The starting design is a 92-residue helical minibinder, and its target is a DNA-binding transcriptional regulator of the MarR family.

Target sequence: MTETPTTGTNAGDLLRLEHQVCFALHNATRAFGALYRDALKDLGLTYPQYLAMLALWEHDELSVKRLGELLRLDSGTLSPLLKRLETAGLVIRERSPLDERSVLISTTAAGAALREQATRVPAEVAARTGFDLDEMRQLRGLLARLTDRLDTANGAGAAQEC

Starting binder: SLEEELEELEELFEEAAEEIDEDIEELYDELYDEYPGLWIDIDLVMDILKDYKPGSLKSFVEDLKEDMDEEELIEFLKRMKKIVRKIIRRNR

Predicted complex (target, then binder):
């Protein structure tokens, strides 16, 4: 005697707003924006500026092209961002002596010193979310996989929208 | 032309700077909702508006000419104008 399986999920369940991952990501991004604006106020950085500084602290010196690849930004968006950082005295922008069309970015002494103050930001943000560090790592991993798969589906993330 | 776009943007920034208050989180939410693909440009506009002074955009754009051609600069200015116009209309 075996029970006949019943249908578990129907198409109507897939169309529920609470199941929409893209909407959930939109809402989370807005909430993180407010949280990071508060967490970064004492550093004097906007969130995009903070991301650029994170990359430069990790890699010491980067071409603008490589930094754009890491941040997934085109040059038309990245250059104004970097100019604000340069005006703030946190980065140096120099043309490469080996390739005049390549611009290299590195931190100033002030930009490098800011790294120490920034070390508290990840833990402060995690504390305010209520997630522990393992939960945050798992979330980052899922989001990285999702982004990679969507980039593949969209043809490698060309500037479809800007 | 680049000069026309910049002149218009300066006028918009001067108007918007008078409208910016300390309660800006709702403004961020509205801008992100309307222009989700421009979130970096939105943060840049808000950063510039925080300490905006007449003529500072001209200086900023002149510096960008070292790295961006005229077509790129015009597109950048158009994105900024779109954002700033939304800020102004919100307050009217």
């Amino acid at each position: 005697m075996t029970e006949t399986p019943t249908t578990g999920t129907n198409a109507g369940d897939l169309l529920r707003l609470e199941h929409q991952v893209c909407f959930a990501l939109h809402n989370a991004t807005r909430a993180f924006g407010a949280l990071y604006r508060d967490a970064l106020k004492d550093l004097g950085l906007t969130y995009p500026q903070y991301l650029a500084m994170l990359a430069l602290w990790e890699h010491d010196e980067l071409s603008v092209k490589r930094l754009g690849e890491l941040l997934r930004l085109d040059s038309g968006t990245l250059s104004p961002l970097l100019k604000r950082l340069e005006t703030a005295g946190l980065v140096i922008r120099e043309r490469s002596p080996l390739d005049e069309r390549s611009v290299l970015i590195s931190t100033t002494a002030a930009g490098a010193a800011l790294r120490e103050q920034a070390t508290r930001v990840p833990a402060e943000v995690a504390a305010r979310t209520g997630f522990d560090l393992d939960e945050m790592r798992q979330l980052r991993g899922l989001l990285a996989r999702l982004t990679d798969r969507l980039d593949t589906a969209n043809g490698a993330g060309a500037a479809q929208e800007c | 032309s680049l000069e026309e776009e910049l002149e218009e943007l300066e006028e918009l920034f001067e108007e918007a700077a008078e409208e910016i208050d300390e309660d800006i989180e709702e403004l961020y939410d509205e801008l992100y909702d309307e222009y989700p693909g421009l979130w970096i440009d939105i943060d840049l506009v808000m950063d510039i508006l925080k300490d905006y002074k007449p003529g500072s955009l001209k200086s900023f754009v002149e510096d960008l000419k070292e790295d961006m051609d005229e077509e790129e600069l015009i597109e950048f200015l158009k994105r900024m104008k779109k954002i700033v116009r939304k800020i102004i209309r919100r307050n009217r």

The binder's helix 2 offers acidic side chains to the target's Arg30 and Arg37. Helix 3 reaches from target Pro48 to Arg84, while helix 4 covers target Pro80 and Lys83. All structures and binding changes here are predicted, not measured. Each trial edits the running best, initially this starting binder.

## Trial 1

Problem: What is the binding outcome of Y28P/E66V?

Solution: No meaningful predicted shift, so the starting design stays. Pro28 gives up tyrosine's contact with target Arg37, and binder Glu25 loses its salt bridge there. Val66 keeps the hydrogen bond to target Arg95, which uses the binder's backbone.

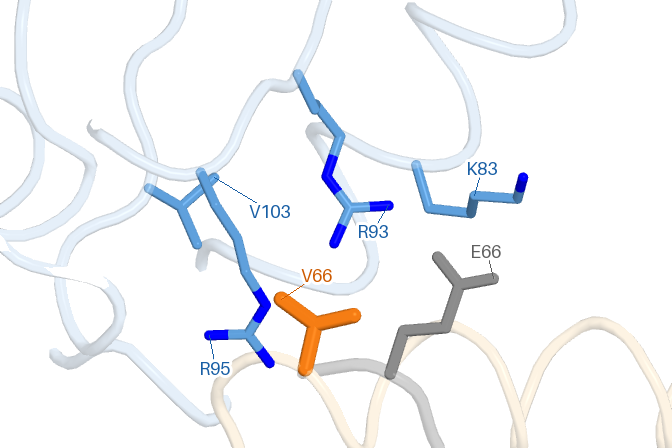
E66V near target Arg93 and Arg95, with the old side chain gray, the new orange and target residues blue. These views use one predicted model apiece and draw its polar contacts as dashes; the text counts only contacts that most of the models share.

## Trial 2

Problem: After I48A/F60A/D67Y, is binding more or less avid?

Solution: Far less, by prediction. The edits remove Ile48 and Phe60 from against target Arg84, and Asp67 from beside target Arg93. The variant cannot be placed reliably, so lost packing is only a plausible cause.

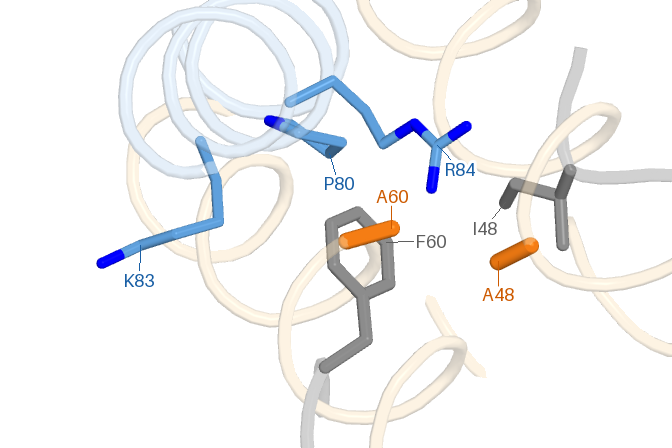
F60A and I48A laid onto the earlier pose, by target Pro80, Lys83 and Arg84.

## Trial 3

Problem: How does E25Q/L64V compare with the running best?

Solution: It is predicted to bind worse. Gln25 trades a salt bridge to target Arg37 for a hydrogen bond. The shorter Val64 loses target Ser79, as does binder Met68, suggesting that leucine's reach matters.

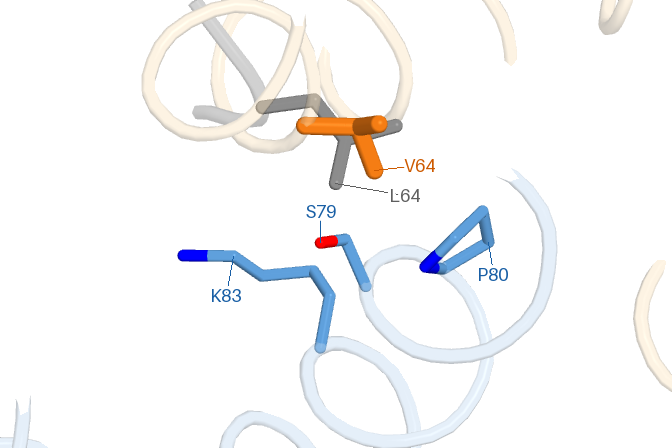
L64V beside target Ser79, Pro80 and Lys83.

## Trial 4

Problem: Is I40Y/M68S worth pursuing for binding?

Solution: No, modelled binding is worse. Tyr40 keeps isoleucine's partners, but Ser68 only grazes the target where methionine lay across its Gly76, Ser79 and Pro80. Losing that cover may be the cost.

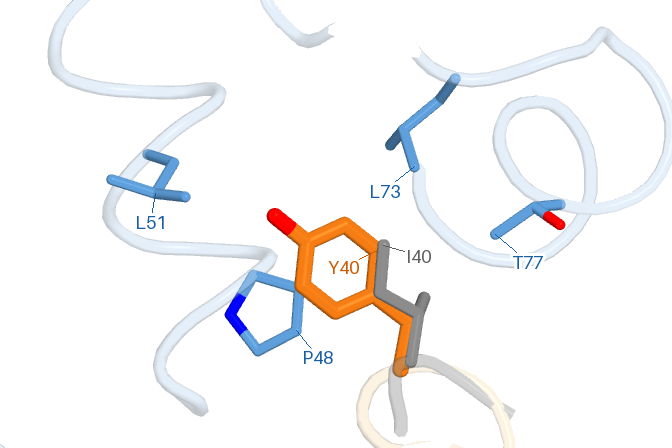
I40Y among target Pro48, Leu73 and Thr77.

## Trial 5

Problem: How would E25Q/D43S change the interaction?

Solution: It is expected to strengthen it, and both edits carry forward. Gln25 touches target Ala34 and hydrogen-bonds to Arg37, whose salt bridge passes to binder Asp29. Ser43 still meets target Pro48. Since E25Q also appears in trial 3, removing charge beside that nonpolar ring may be what helps.

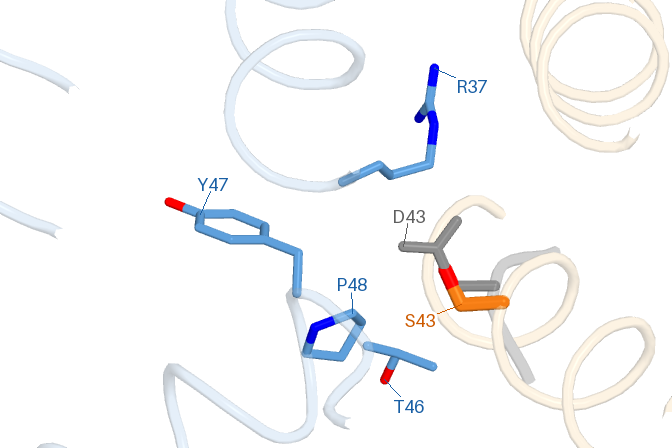
D43S near target Thr46, Tyr47 and Pro48.

## Trial 6

Problem: What does P36Y/L64Y do to binding?

Solution: It causes a large predicted reduction. Pro36 has no lasting contact, whereas Leu64 rests on target Ser79 and Pro80. Tyrosine may crowd that spot, but no dependable pose emerges to show it.

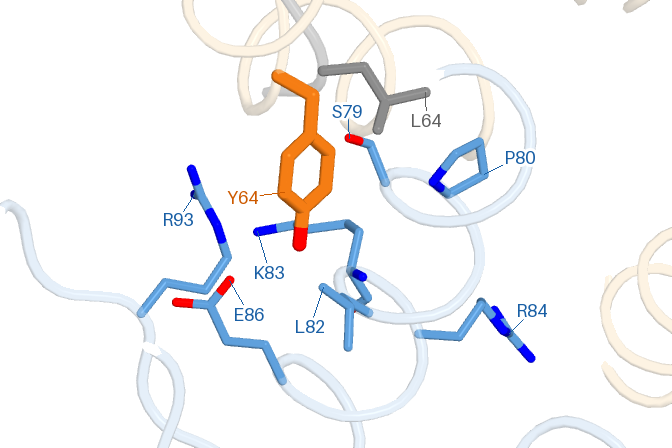
L64Y laid onto the earlier pose, near target Ser79, Pro80 and Lys83.

## Trial 7

Problem: Does Q25M/G37Q/D47Q bind more or less avidly?

Solution: Less avidly, the prediction suggests. Met25 cannot keep the hydrogen bond to target Arg37, and binder Gln37 finds no partner. Gln47 still hydrogen-bonds to target Arg84, but the salt bridges from binder Asp47 and Asp51 vanish, probably leaving that arginine's charge poorly balanced.

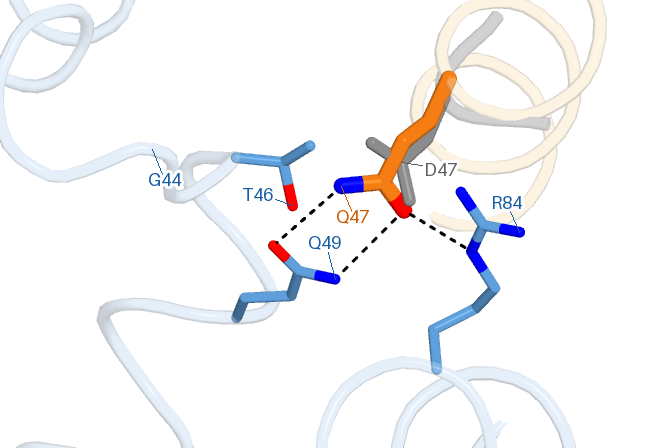
D47Q beside target Thr46, Gln49 and Arg84.

## Trial 8

Problem: How does I40L/F60Y/D67S fare against the running best?

Solution: Computed binding is far worse. Leu40 keeps the same partners, while Ser67 loses the salt bridge to target Arg93. Tyr60 adds a hydrogen bond to the backbone of target Pro80, which may not repay burying a hydroxyl.

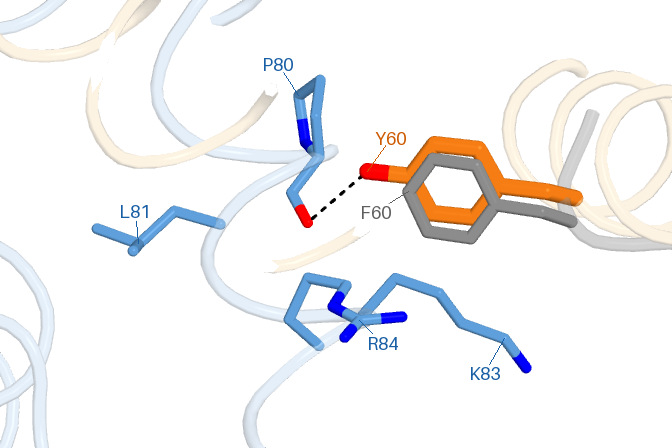
F60Y against target Pro80, Lys83 and Arg84.

## Trial 9

Problem: Is I48W/E66D worth pursuing?

Solution: No, predicted binding is worse. The shorter Asp66 loses glutamate's salt bridge to target Arg93. Trp48 still touches target Arg84, but binder Asp51 no longer pairs with that arginine, perhaps because of the added bulk.

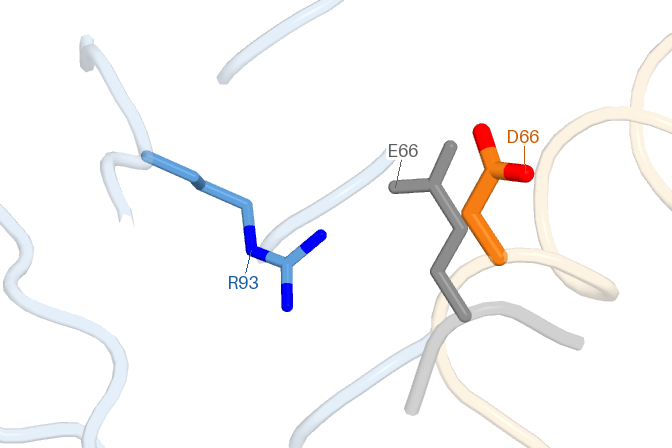
E66D near target Arg93.

## Trial 10

Problem: How would I40V/S43Y affect the interaction?

Solution: It is predicted to strengthen it, giving a new running best. Val40 retains target Pro48, Leu73 and Thr77. Where serine met only target Pro48, Tyr43 also covers Thr46 and Tyr47, a likely source of the gain.

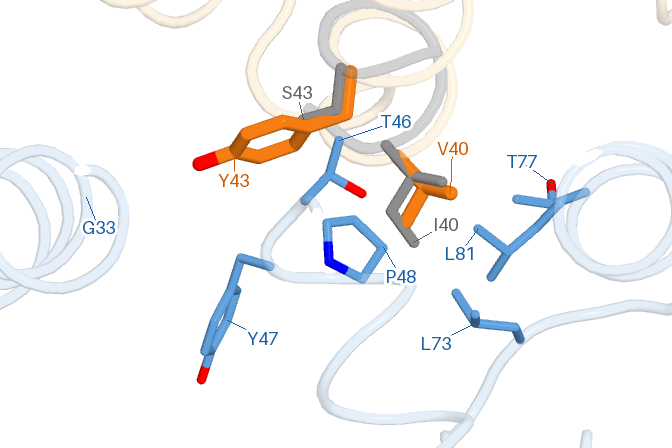
I40V and S43Y by target Thr46, Tyr47, Pro48 and Leu73.

## Trial 11

Problem: What is the binding outcome of V40L/F60E?

Solution: A steep computed reduction. Leu40 additionally reaches target Leu81, and Glu60 forms a salt bridge with target Arg84. These apparently cannot replace the phenyl ring's packing against target Pro80, Lys83 and Arg84.

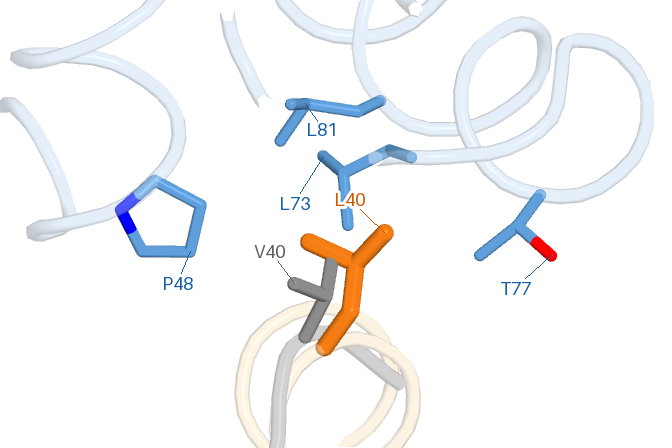
V40L among target Pro48, Leu73, Thr77 and Leu81.

## Trial 12

Problem: After Q25R/V40E/F60V, is binding tighter or looser?

Solution: Much looser, as modelled. Arg25 brings positive charge near target Arg37, Glu40 loses target Pro48 and puts an acid beside Leu73, and Val60 loses phenylalanine's contacts. Any of these could hurt.

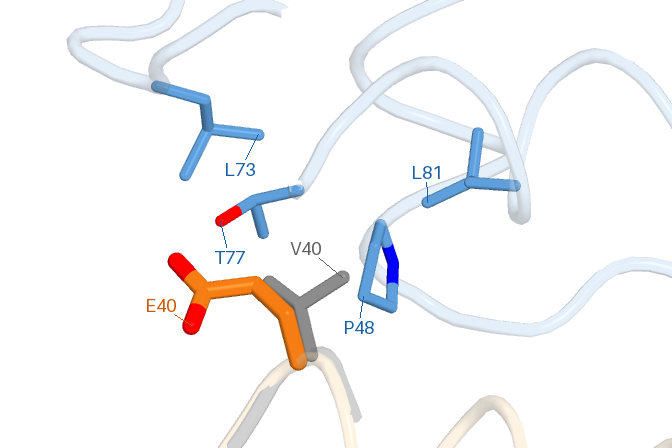
V40E near target Pro48, Leu73 and Thr77.

## Trial 13

Problem: How does D33E/Y43W/L64Q compare with the running best?

Solution: It is expected to bind worse. Glu33 preserves the salt bridge to target Arg30, and Trp43 keeps tyrosine's partners. Polar Gln64 loses target Ser79, as does binder Met68, echoing trial 3.

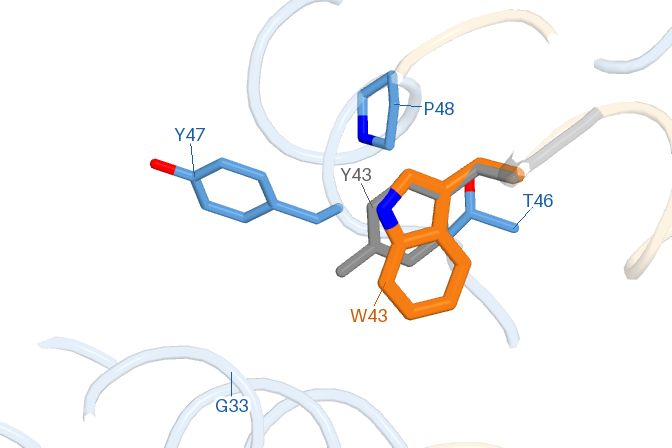
Y43W beside target Thr46, Tyr47 and Pro48.

## Trial 14

Problem: Is E34T/Y43L/L64I worth taking further?

Solution: No, computed binding falls. Binder position 34 stays out of contact, Leu43 loses target Tyr47, and Ile64 exchanges target Ser79 for Lys83. Shape seems to matter even among nonpolar side chains.

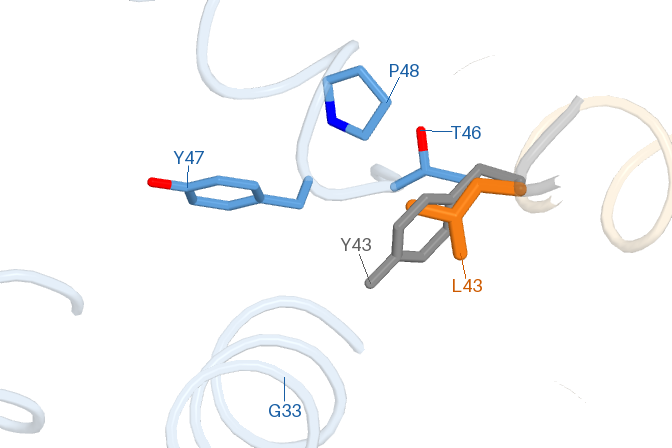
Y43L near target Thr46, Tyr47 and Pro48.

## Trial 15

Problem: How would Q25I/D63Y/D67G change the interaction?

Solution: It is predicted to weaken it. Tyr63 adds hydrogen bonds to target Glu86 and Arg93, but Gly67 forfeits the salt bridge to that arginine and Ile25 loses target Ala34. The losses seem to outweigh the gains.

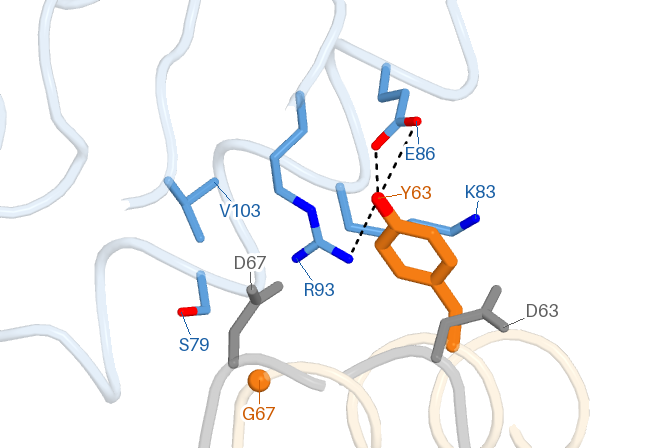
D63Y and D67G by target Lys83, Glu86 and Arg93.

## Trial 16

Problem: What happens to binding with P36F/I48L/D67Y?

Solution: A large predicted drop. Beforehand, Ile48 touches target Arg84 and Asp67 pairs with target Arg93; afterward, the pose is too uncertain to interpret. D67Y, shared with trial 2, is suspect but never tested alone.

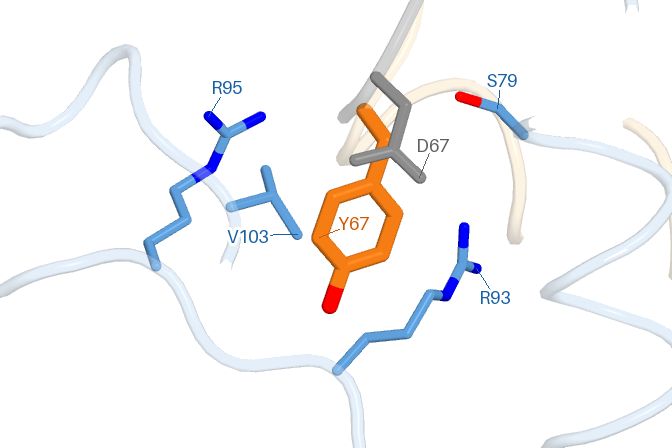
D67Y near target Ser79, Arg93 and Arg95.

## Trial 17

Problem: Does Q25E/D63E/L77I bind more or less avidly?

Solution: More avidly, by prediction, and all three edits carry forward. Glu25 only brushes target Arg37, Glu63 stays against target Lys83, and Ile77 makes no lasting target contact. The benefit may be indirect: binder Tyr43 now hydrogen-bonds to target Arg37, and binder Glu66 pairs with target Lys83.

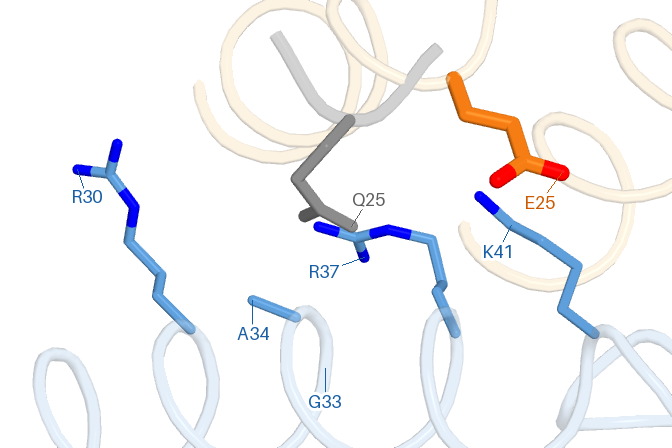
Q25E near target Ala34, Arg37 and Lys41.

## Trial 18

Problem: How does D29Y/R79S stand against the running best?

Solution: Its modelled binding is worse. Tyr29 swaps salt bridges with target Arg30 and Arg37 for hydrogen bonds to the target's backbone. Ser79 loses arginine's hydrogen bond to target Gly76. Either loss could contribute.

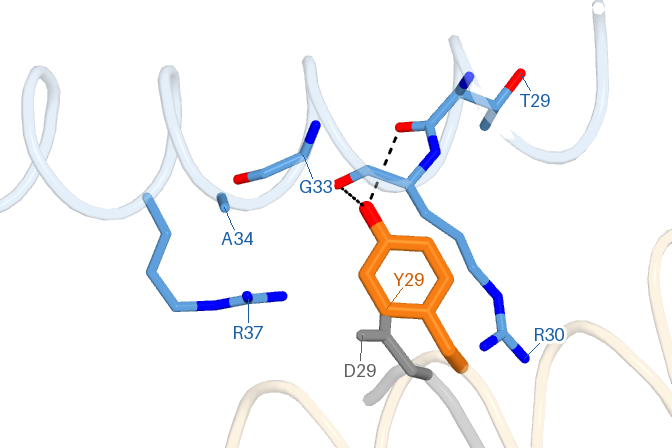
D29Y beside target Thr29, Arg30 and Arg37.

## What the target wants

The best design comes from trial 17 and is predicted to bind far better than the start. With Glu25 restored, its net edits are I40V/D43Y/D63E/L77I.

Final binder: SLEEELEELEELFEEAAEEIDEDIEELYDELYDEYPGLWVDIYLVMDILKDYKPGSLKSFVEELKEDMDEEELIEFIKRMKKIVRKIIRRNR

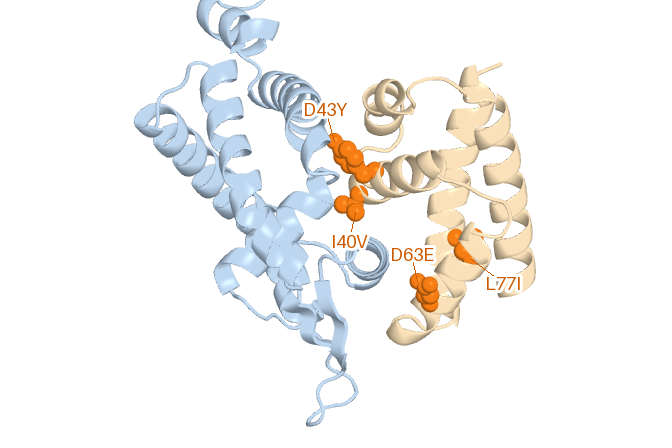
The final complex, with the target pale blue, the binder pale orange and side chains that differ from the start as orange spheres.

The predictions favor closely fitted nonpolar packing bordered by acids, though grouped edits make each preference an inference. Around target Pro48, they favor a compact Val40 and an aromatic Tyr43 on the binder, alongside Trp39. Around target Pro80, they favor binder Phe60, Leu64 and Met68; every variant replacing Phe60 is predicted to bind far worse.

The target's basic residues appear to want carboxylates: binder Asp29 for Arg30 and Arg37, binder Asp47 for Arg84, and binder Glu66 and Asp67 for Arg93. The predictions argue against neutralizing Asp29, Asp47 or Asp67, putting charge at binder positions 40 or 60, reshaping Leu64, or bringing positive charge near target Arg37.